The target was the competence protein ComFB from Alicyclobacillaceae: MVFNVTETMVKDLFTQGFLEHRKLVCNCARCQDDILAMALNHLPARYVSSDKGEVFVKAQSFNPQLQSDVLRELELAAEKVGQRPRHS

The starting design was a 94-residue minibinder: SKEADDLIDEFIQYFDDLMDQLVASAKDDDKDDRRDLRKLRRIMRKGKKTLRKMKKAGASLDDVLKFLMDVLNALQKPINNITDINTIRAFANN

Predicted complex (target, then binder):
């Protein structure tokens, strides 16, 4: 089984941290998806194919510098999406 | 197994190191950060106790991995709160 750990980390930080502290210009599901997709495209993907690797990568993701990098990309994406929402 | 026992020992040390990093990252005079630190200490202390029990019981590698993932998932929310998005939010001042 193959997992993208970066996607999981970003989704967790988005829903359980970023959205609780940052007001979005638009809170709709499409704008949230646009923000998430944009942030993910600026972060290196990391795939794991074993349960042991998943545990170690999850543990490493708690590094404060890595979390700060993810939150920075989410903030940049939220700013860009908020300036030009794709929905009407 | 020896692999499971080594993993337990490694993660007991990891939790101690992580707690030190989180204490250094927390804002000392923030009540929410102090509350989250106490919750993290509790989760890690209970996790380490269970890991030591699993080691004595000869738990399988799969059981250890599953338990470690449960502990790490429980740590996620308090860690996110302490690694405070506000440090980088100032760059997006609108």
């Amino acid at each position: 089984m193959v997992f993208n750990v970066t996607e999981t980390m970003v989704k967790d930080l988005f829903t359980q941290g970023f959205l609780e502290h940052r007001k979005l210009v638009c809170n709709c599901a499409r704008c949230q998806d646009d923000i998430l997709a944009m942030a993910l495209n600026h972060l290196p993907a990391r795939y794991v194919s074993s349960d042991k690797g998943e545990v170690f990568v999850k543990a490493q993701s708690f590094n404060p510098q890595l979390q700060s990098d993810v939150l920075r990309e989410l903030e940049l994406a939220a700013e860009k999406v908020g300036q030009r929402p794709r929905h009407s | 197994s020896k692999e499971a026992d080594d993993l337990i020992d490694e993660f007991i040390q990891y939790f101690d190191d992580l707690m030190d990093q989180l204490v250094a990252s927390a804002k000392d005079d923030d009540k929410d950060d102090r509350r989250d630190l106490r919750k993290l200490r509790r989760i890690m202390r209970k996790g380490k106790k269970t890991l030591r029990k699993m080691k004595k019981a000869g738990a399988s590698l799969d059981d250890v991995l599953k338990f470690l993932m449960d502990v790490l998932n429980a740590l996620q929310k308090p860690i996110n709160n302490i690694t405070d998005i506000n440090t980088i939010r100032a760059f997006a001042n609108n």

The site was largely helical. Helices 1 and 3 of the binder shared a hydrophobic patch formed by the target's Val55, Phe56, Ala59 and Phe62, and helix 3 continued past target Asp12, Leu13, Gln67 and Leu71. All structures and binding changes described here were computed rather than measured.

The bottom line on Ile85Val was that predicted binding was unaffected. Neither side chain at this helix 3 position kept steady contact with the target, so trimming a methyl group had little to act on.

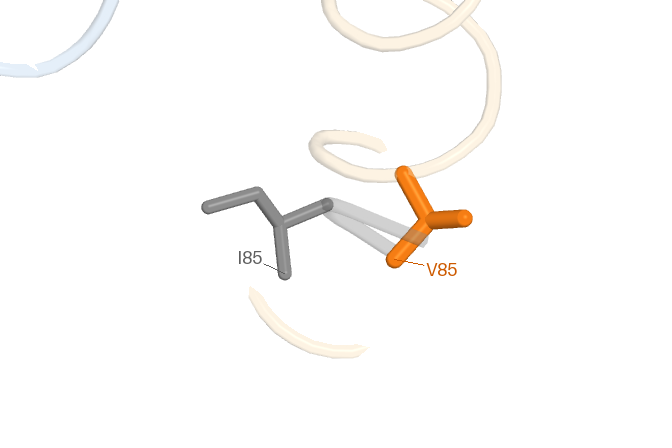
Ile85Val, with the old side chain in gray laid onto the new pose and the new one in orange; target residues, blue in close-ups, are too distant to appear. The close-ups each come from a single predicted structure, whose polar contacts are dashed; some don't hold up in repeat predictions, and the text doesn't count them.

The next change was Asn80Ile + Asp84Thr, and the modelled hold on the target became far tighter. On helix 3, Asn80 had touched target Leu13 and hydrogen-bonded to Gln67, whereas Ile80 lay against target Asp12, Leu13 and Gln16. Asp84 had lacked a steady partner, while Thr84 reached target Gly17, His21 and Leu71. Nearby, binder Gln76 gained a hydrogen bond to target Asp12, and binder Ile88 met target Phe18. Less polar side chains probably seated this stretch better, though neither mutation was tested alone. Both were carried forward.

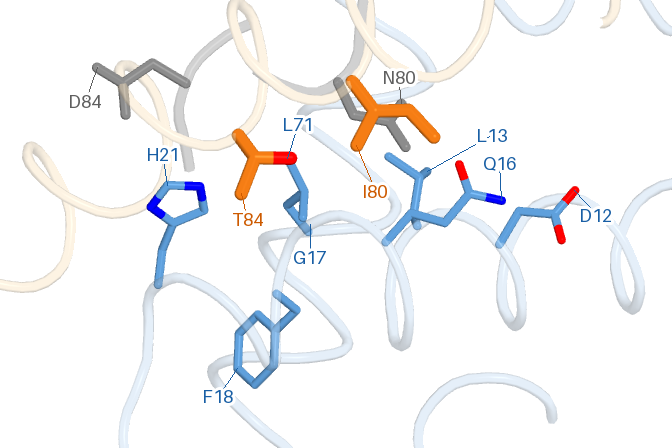
Asn80Ile + Asp84Thr, with target Asp12, Leu13, Gln16, Gly17, His21 and Leu71.

Next to the best design so far, the Gln76Phe variant was predicted to bind about equally well. The helix 3 glutamine had hydrogen-bonded to target Asp12 and Lys58; the ring instead rested against Asp12, Leu13, Gln16 and Phe62. Added packing may have offset the lost bonds.

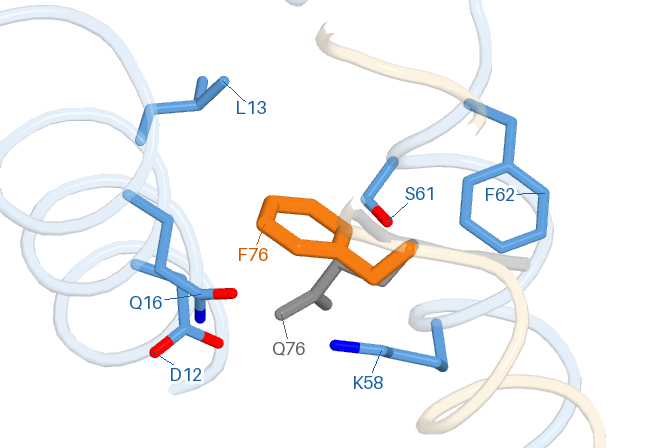
Gln76Phe among target Asp12, Leu13, Gln16, Lys58 and Phe62.

As I read the prediction, Met69Phe was a non-event for binding. Both side chains reached from helix 3 to target Glu54, Val55 and Lys58, so the ring apparently offered nothing beyond what methionine supplied.

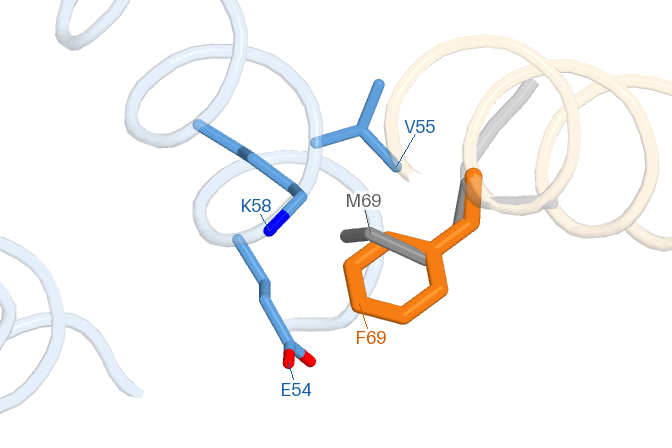
Met69Phe beside target Glu54, Val55 and Lys58.

Once Leu18Phe was in the sequence, computed affinity was essentially unchanged. This helix 1 position leaned on target Phe62 either way, suggesting that aliphatic and aromatic surfaces served equally.

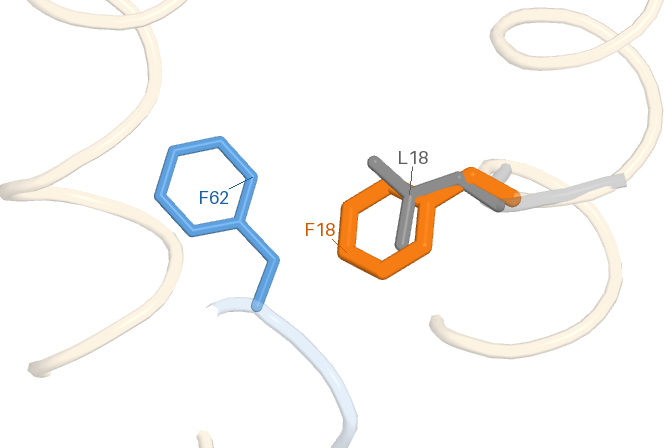
Leu18Phe beside target Phe62.

For Leu68Ile + Met69Asn, the upshot was no real shift in predicted binding. On helix 3, Ile68 kept the leucine's contact with target Val55, while Asn69 exchanged methionine's packing for a hydrogen bond to target Lys58. Binder Leu75 also slipped off target Phe62. Position 69 seemed not to require a large hydrophobe.

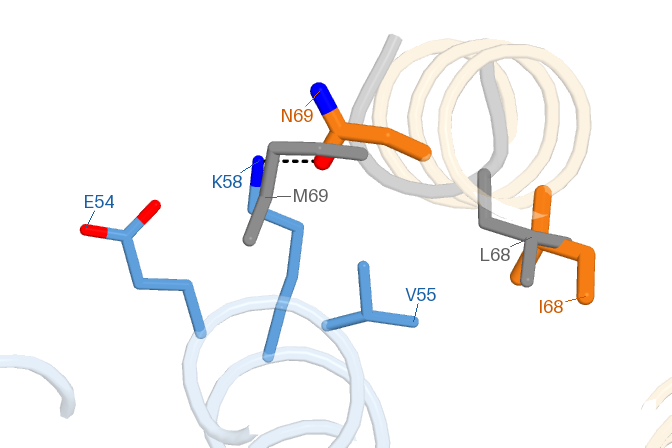
Leu68Ile + Met69Asn, with target Glu54, Val55 and Lys58.

With the change Lys77Ala, the modelled hold was neither tighter nor looser. The helix 3 lysine had formed a salt bridge with target Glu20 and a hydrogen bond to the backbone of Gln16, which alanine only grazed. Such polar contacts may earn little in competition with water, or a new hydrogen bond from binder Asn81 to target His21 may have compensated.

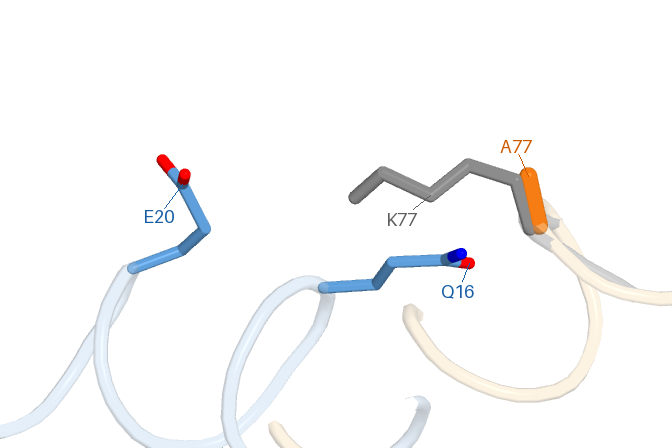
Lys77Ala near target Gln16 and Glu20.

Compared with the best design so far, the Ile88Leu + Phe91Ile variant was predicted to bind better. Near the end of helix 3, residue 88 stayed on target Phe18 but traded Arg22 for His21, and residue 91 remained against target Arg72 and Glu75. Since both stayed hydrophobic, a better match of shape was the likely cause, although the credit could not be divided. The pair was kept.

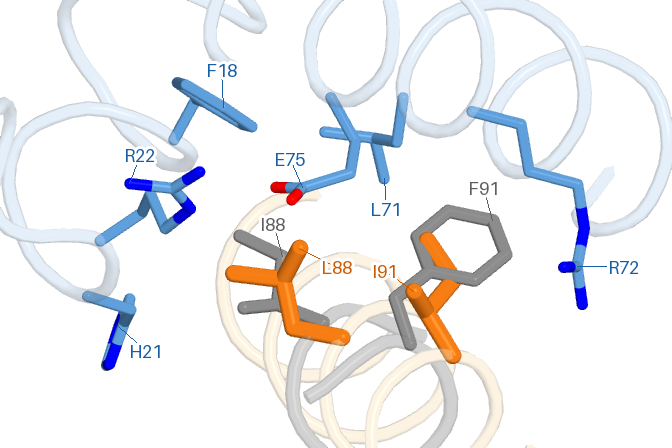
Ile88Leu + Phe91Ile, with target Phe18, His21, Arg22, Arg72 and Glu75.

To my eye, Lys27Asp + Ala57Lys made no difference to computed binding. Binder residue 27 lay in a loop and residue 57 in helix 2, and neither engaged the target before or after the charges changed.

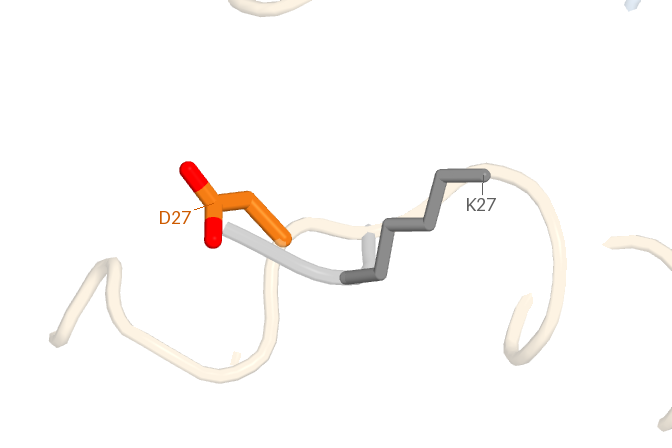
Lys27Asp, with no target residue near enough to draw.

Once Gln76Phe was placed in the updated design, expected affinity was lower. The ring found the same neighbours as before, but the glutamine it replaced now hydrogen-bonded to target Gln16 as well as Asp12 and Lys58. Binder Asp62 also came near the like-charged target Asp51. Giving up a richer polar network may explain why a previously tolerated mutation now carried a cost.

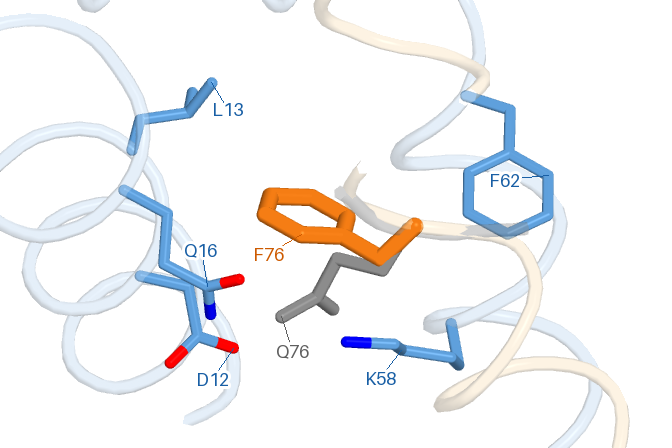
Gln76Phe, with target Asp12, Leu13, Gln16, Lys58 and Phe62.

The bottom line on Gln76Asn + Leu88Phe was about the same predicted binding. The binder's shorter Asn76 retained only the hydrogen bond to target Asp12, while its Phe88 added target Arg22 to Phe18 and His21. The mutations could have been individually harmless or could have cancelled out.

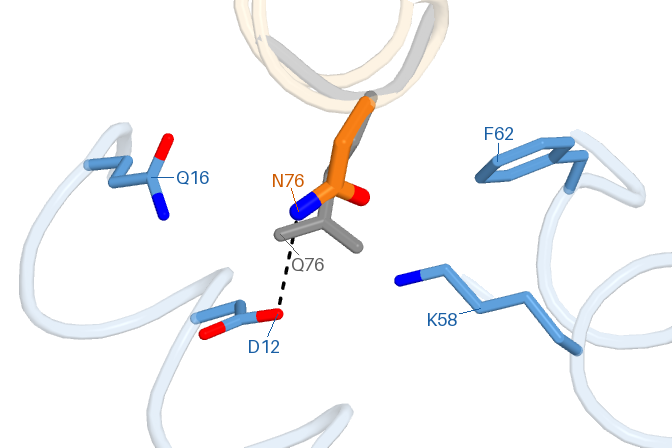
Gln76Asn, with target Asp12, Gln16, Lys58 and Phe62.

The change Met69Val + Ile80Pro left the modelled hold far looser. Binder Val69 merely brushed target Val55, and Pro80 lost the isoleucine's contacts with target Asp12, Leu13 and Gln16. Binder Leu72 and Lys77 lost contacts too. Proline lacks a backbone NH and tends to distort helices, making it the likelier culprit, especially as position 69 had tolerated other residues; valine could not be cleared, however.

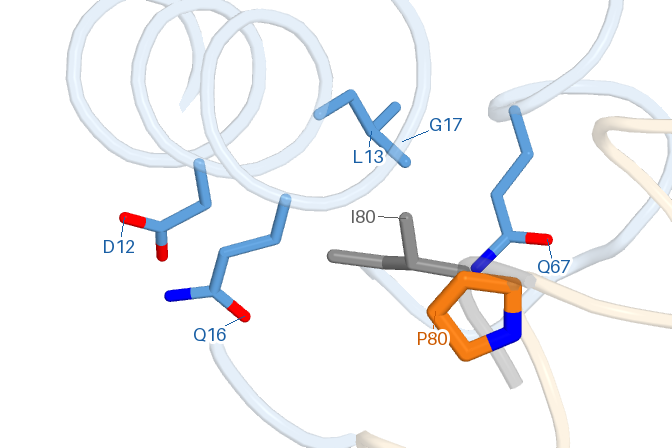
Ile80Pro, with target Asp12, Leu13, Gln16, Gly17 and Gln67.

Set against the best design so far, the Gln76Arg + Ile91Val variant was predicted to bind worse. Binder Arg76 formed a salt bridge with target Asp12, but gave up glutamine's hydrogen bonds to Gln16 and Lys58 and put a positive charge beside that lysine. Binder Val91 still touched target Arg72 and Glu75. A neutral amide probably suited the mixed charges better, though the smaller valine may have contributed.

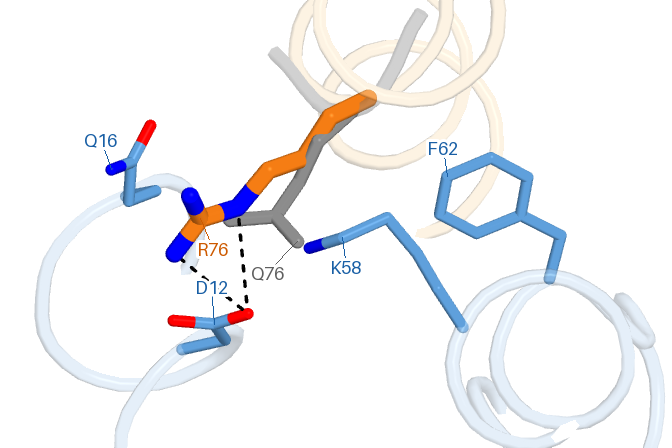
Gln76Arg, with target Asp12, Gln16, Lys58 and Phe62.

As I saw it, Leu18Ile + Thr83Lys was a large loss for predicted binding. Binder Ile18 stayed on target Phe62. On helix 3, Thr83 had nestled against target Pro64 and Gln67 and hydrogen-bonded to the latter, whereas lysine kept only Pro64. That pointed to a long, charged side chain fitting poorly at 83, without excluding a cost from isoleucine.

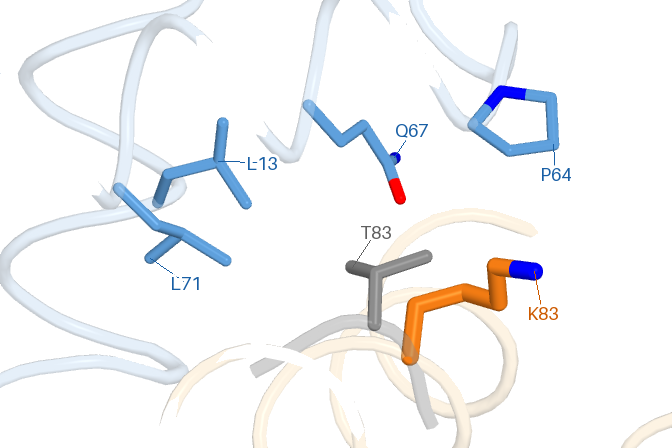
Thr83Lys, with target Leu13, Pro64, Gln67 and Leu71.

With Tyr14Trp + Leu68Val in the sequence, computed affinity stayed level. On helix 1, tryptophan lost tyrosine's hydrogen bond to the backbone of target Ala59 but covered both Ala59 and Phe62, perhaps an even trade. Binder Val68 still met target Val55.

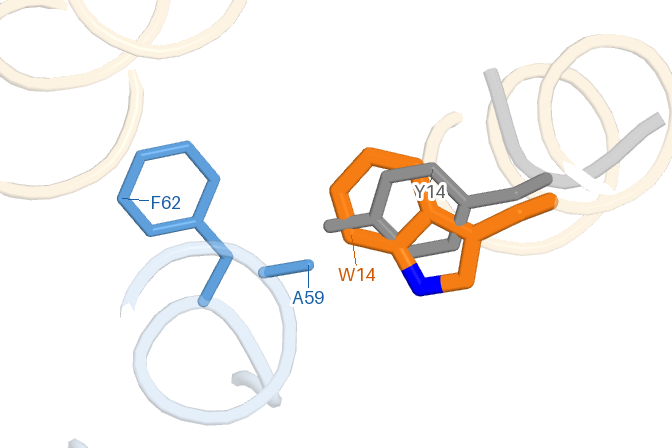
Tyr14Trp beside target Ala59 and Phe62.

The verdict on Leu75Arg was much poorer predicted binding. The helix 3 leucine had touched target Phe62, while arginine found no steady partner. Binder Leu72 also left target Val55, and binder Glu3 lost its salt bridge to target Lys52. Other variants had shed the Leu75 contact without penalty, so the damage more plausibly came from a bulky charge unsettling the hydrophobic face.

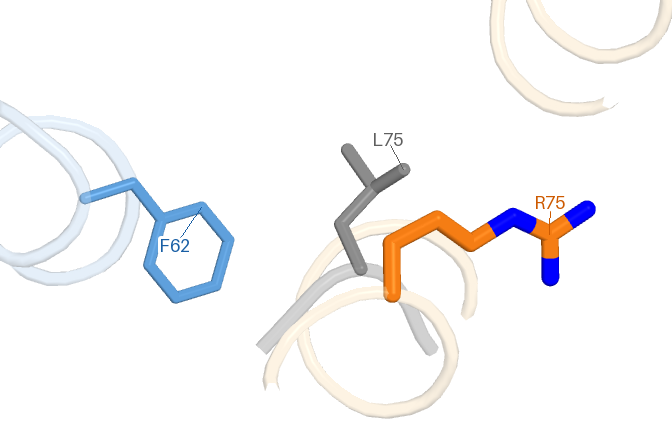
Leu75Arg near target Phe62.

The change Ile85Arg made the modelled hold tighter. By now the binder's Ile85 touched target His21, and arginine did the same without forming a salt bridge. Binder Leu18 picked up target Pro64, while some contacts elsewhere lapsed. The contacts did not explain the gain, and the mutation was carried forward.

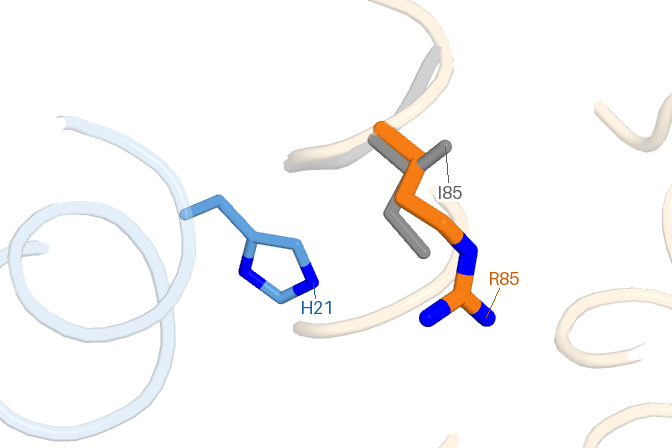
Ile85Arg beside target His21.

Next to the best design so far, the Ser25Leu + Ile80Val variant was expected to bind about as well. Residue 25 on helix 1 only skimmed target Pro64 in either form. Binder Val80 lost target Asp12 but held Leu13 and Gln16, suggesting that a smaller branched hydrophobe sufficed.

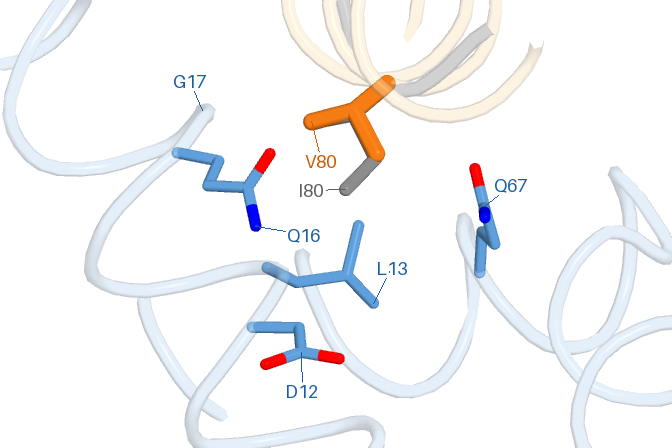
Ile80Val, with target Asp12, Leu13, Gln16, Gly17 and Gln67.

The best design overall carried Asn80Ile + Asp84Thr + Ile85Arg + Ile88Leu + Phe91Ile. Its interface was modelled with confidence, and it was predicted to bind far better than the start.

Its sequence was: SKEADDLIDEFIQYFDDLMDQLVASAKDDDKDDRRDLRKLRRIMRKGKKTLRKMKKAGASLDDVLKFLMDVLNALQKPIINITTRNTLRAIANN

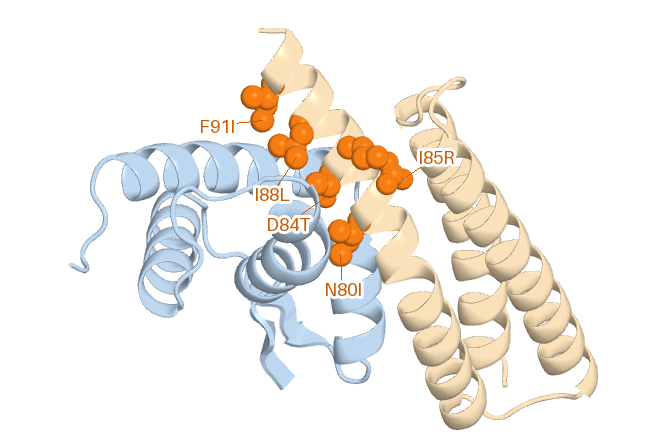
The final complex, with the target in pale blue, the binder in pale orange and side chains differing from the start as orange spheres.

The predictions favored a hydrophobic binder face, built from positions 7, 11, 14, 18, 65, 68, 72 and 79, over the target's Val55, Phe56, Ala59 and Phe62. Conservative swaps tried there changed little, and all the gains came from the later part of helix 3. There the preferred binder had isoleucine or valine at 80 against target Leu13 and Gln16, threonine at 83 against target Gln67, and threonine at 84 against target Gly17, His21 and Leu71. It also had arginine at 85, for unclear reasons, and leucine at 88 paired with isoleucine at 91. A neutral amide was the safest choice at binder position 76, between target Asp12 and Lys58, while binder positions 69 and 77 allowed some latitude. The predictions argued against arginine at 75, against phenylalanine at 76 once glutamine's polar network had filled out, and, on the evidence of paired mutations only, against arginine at 76, proline at 80 and lysine at 83.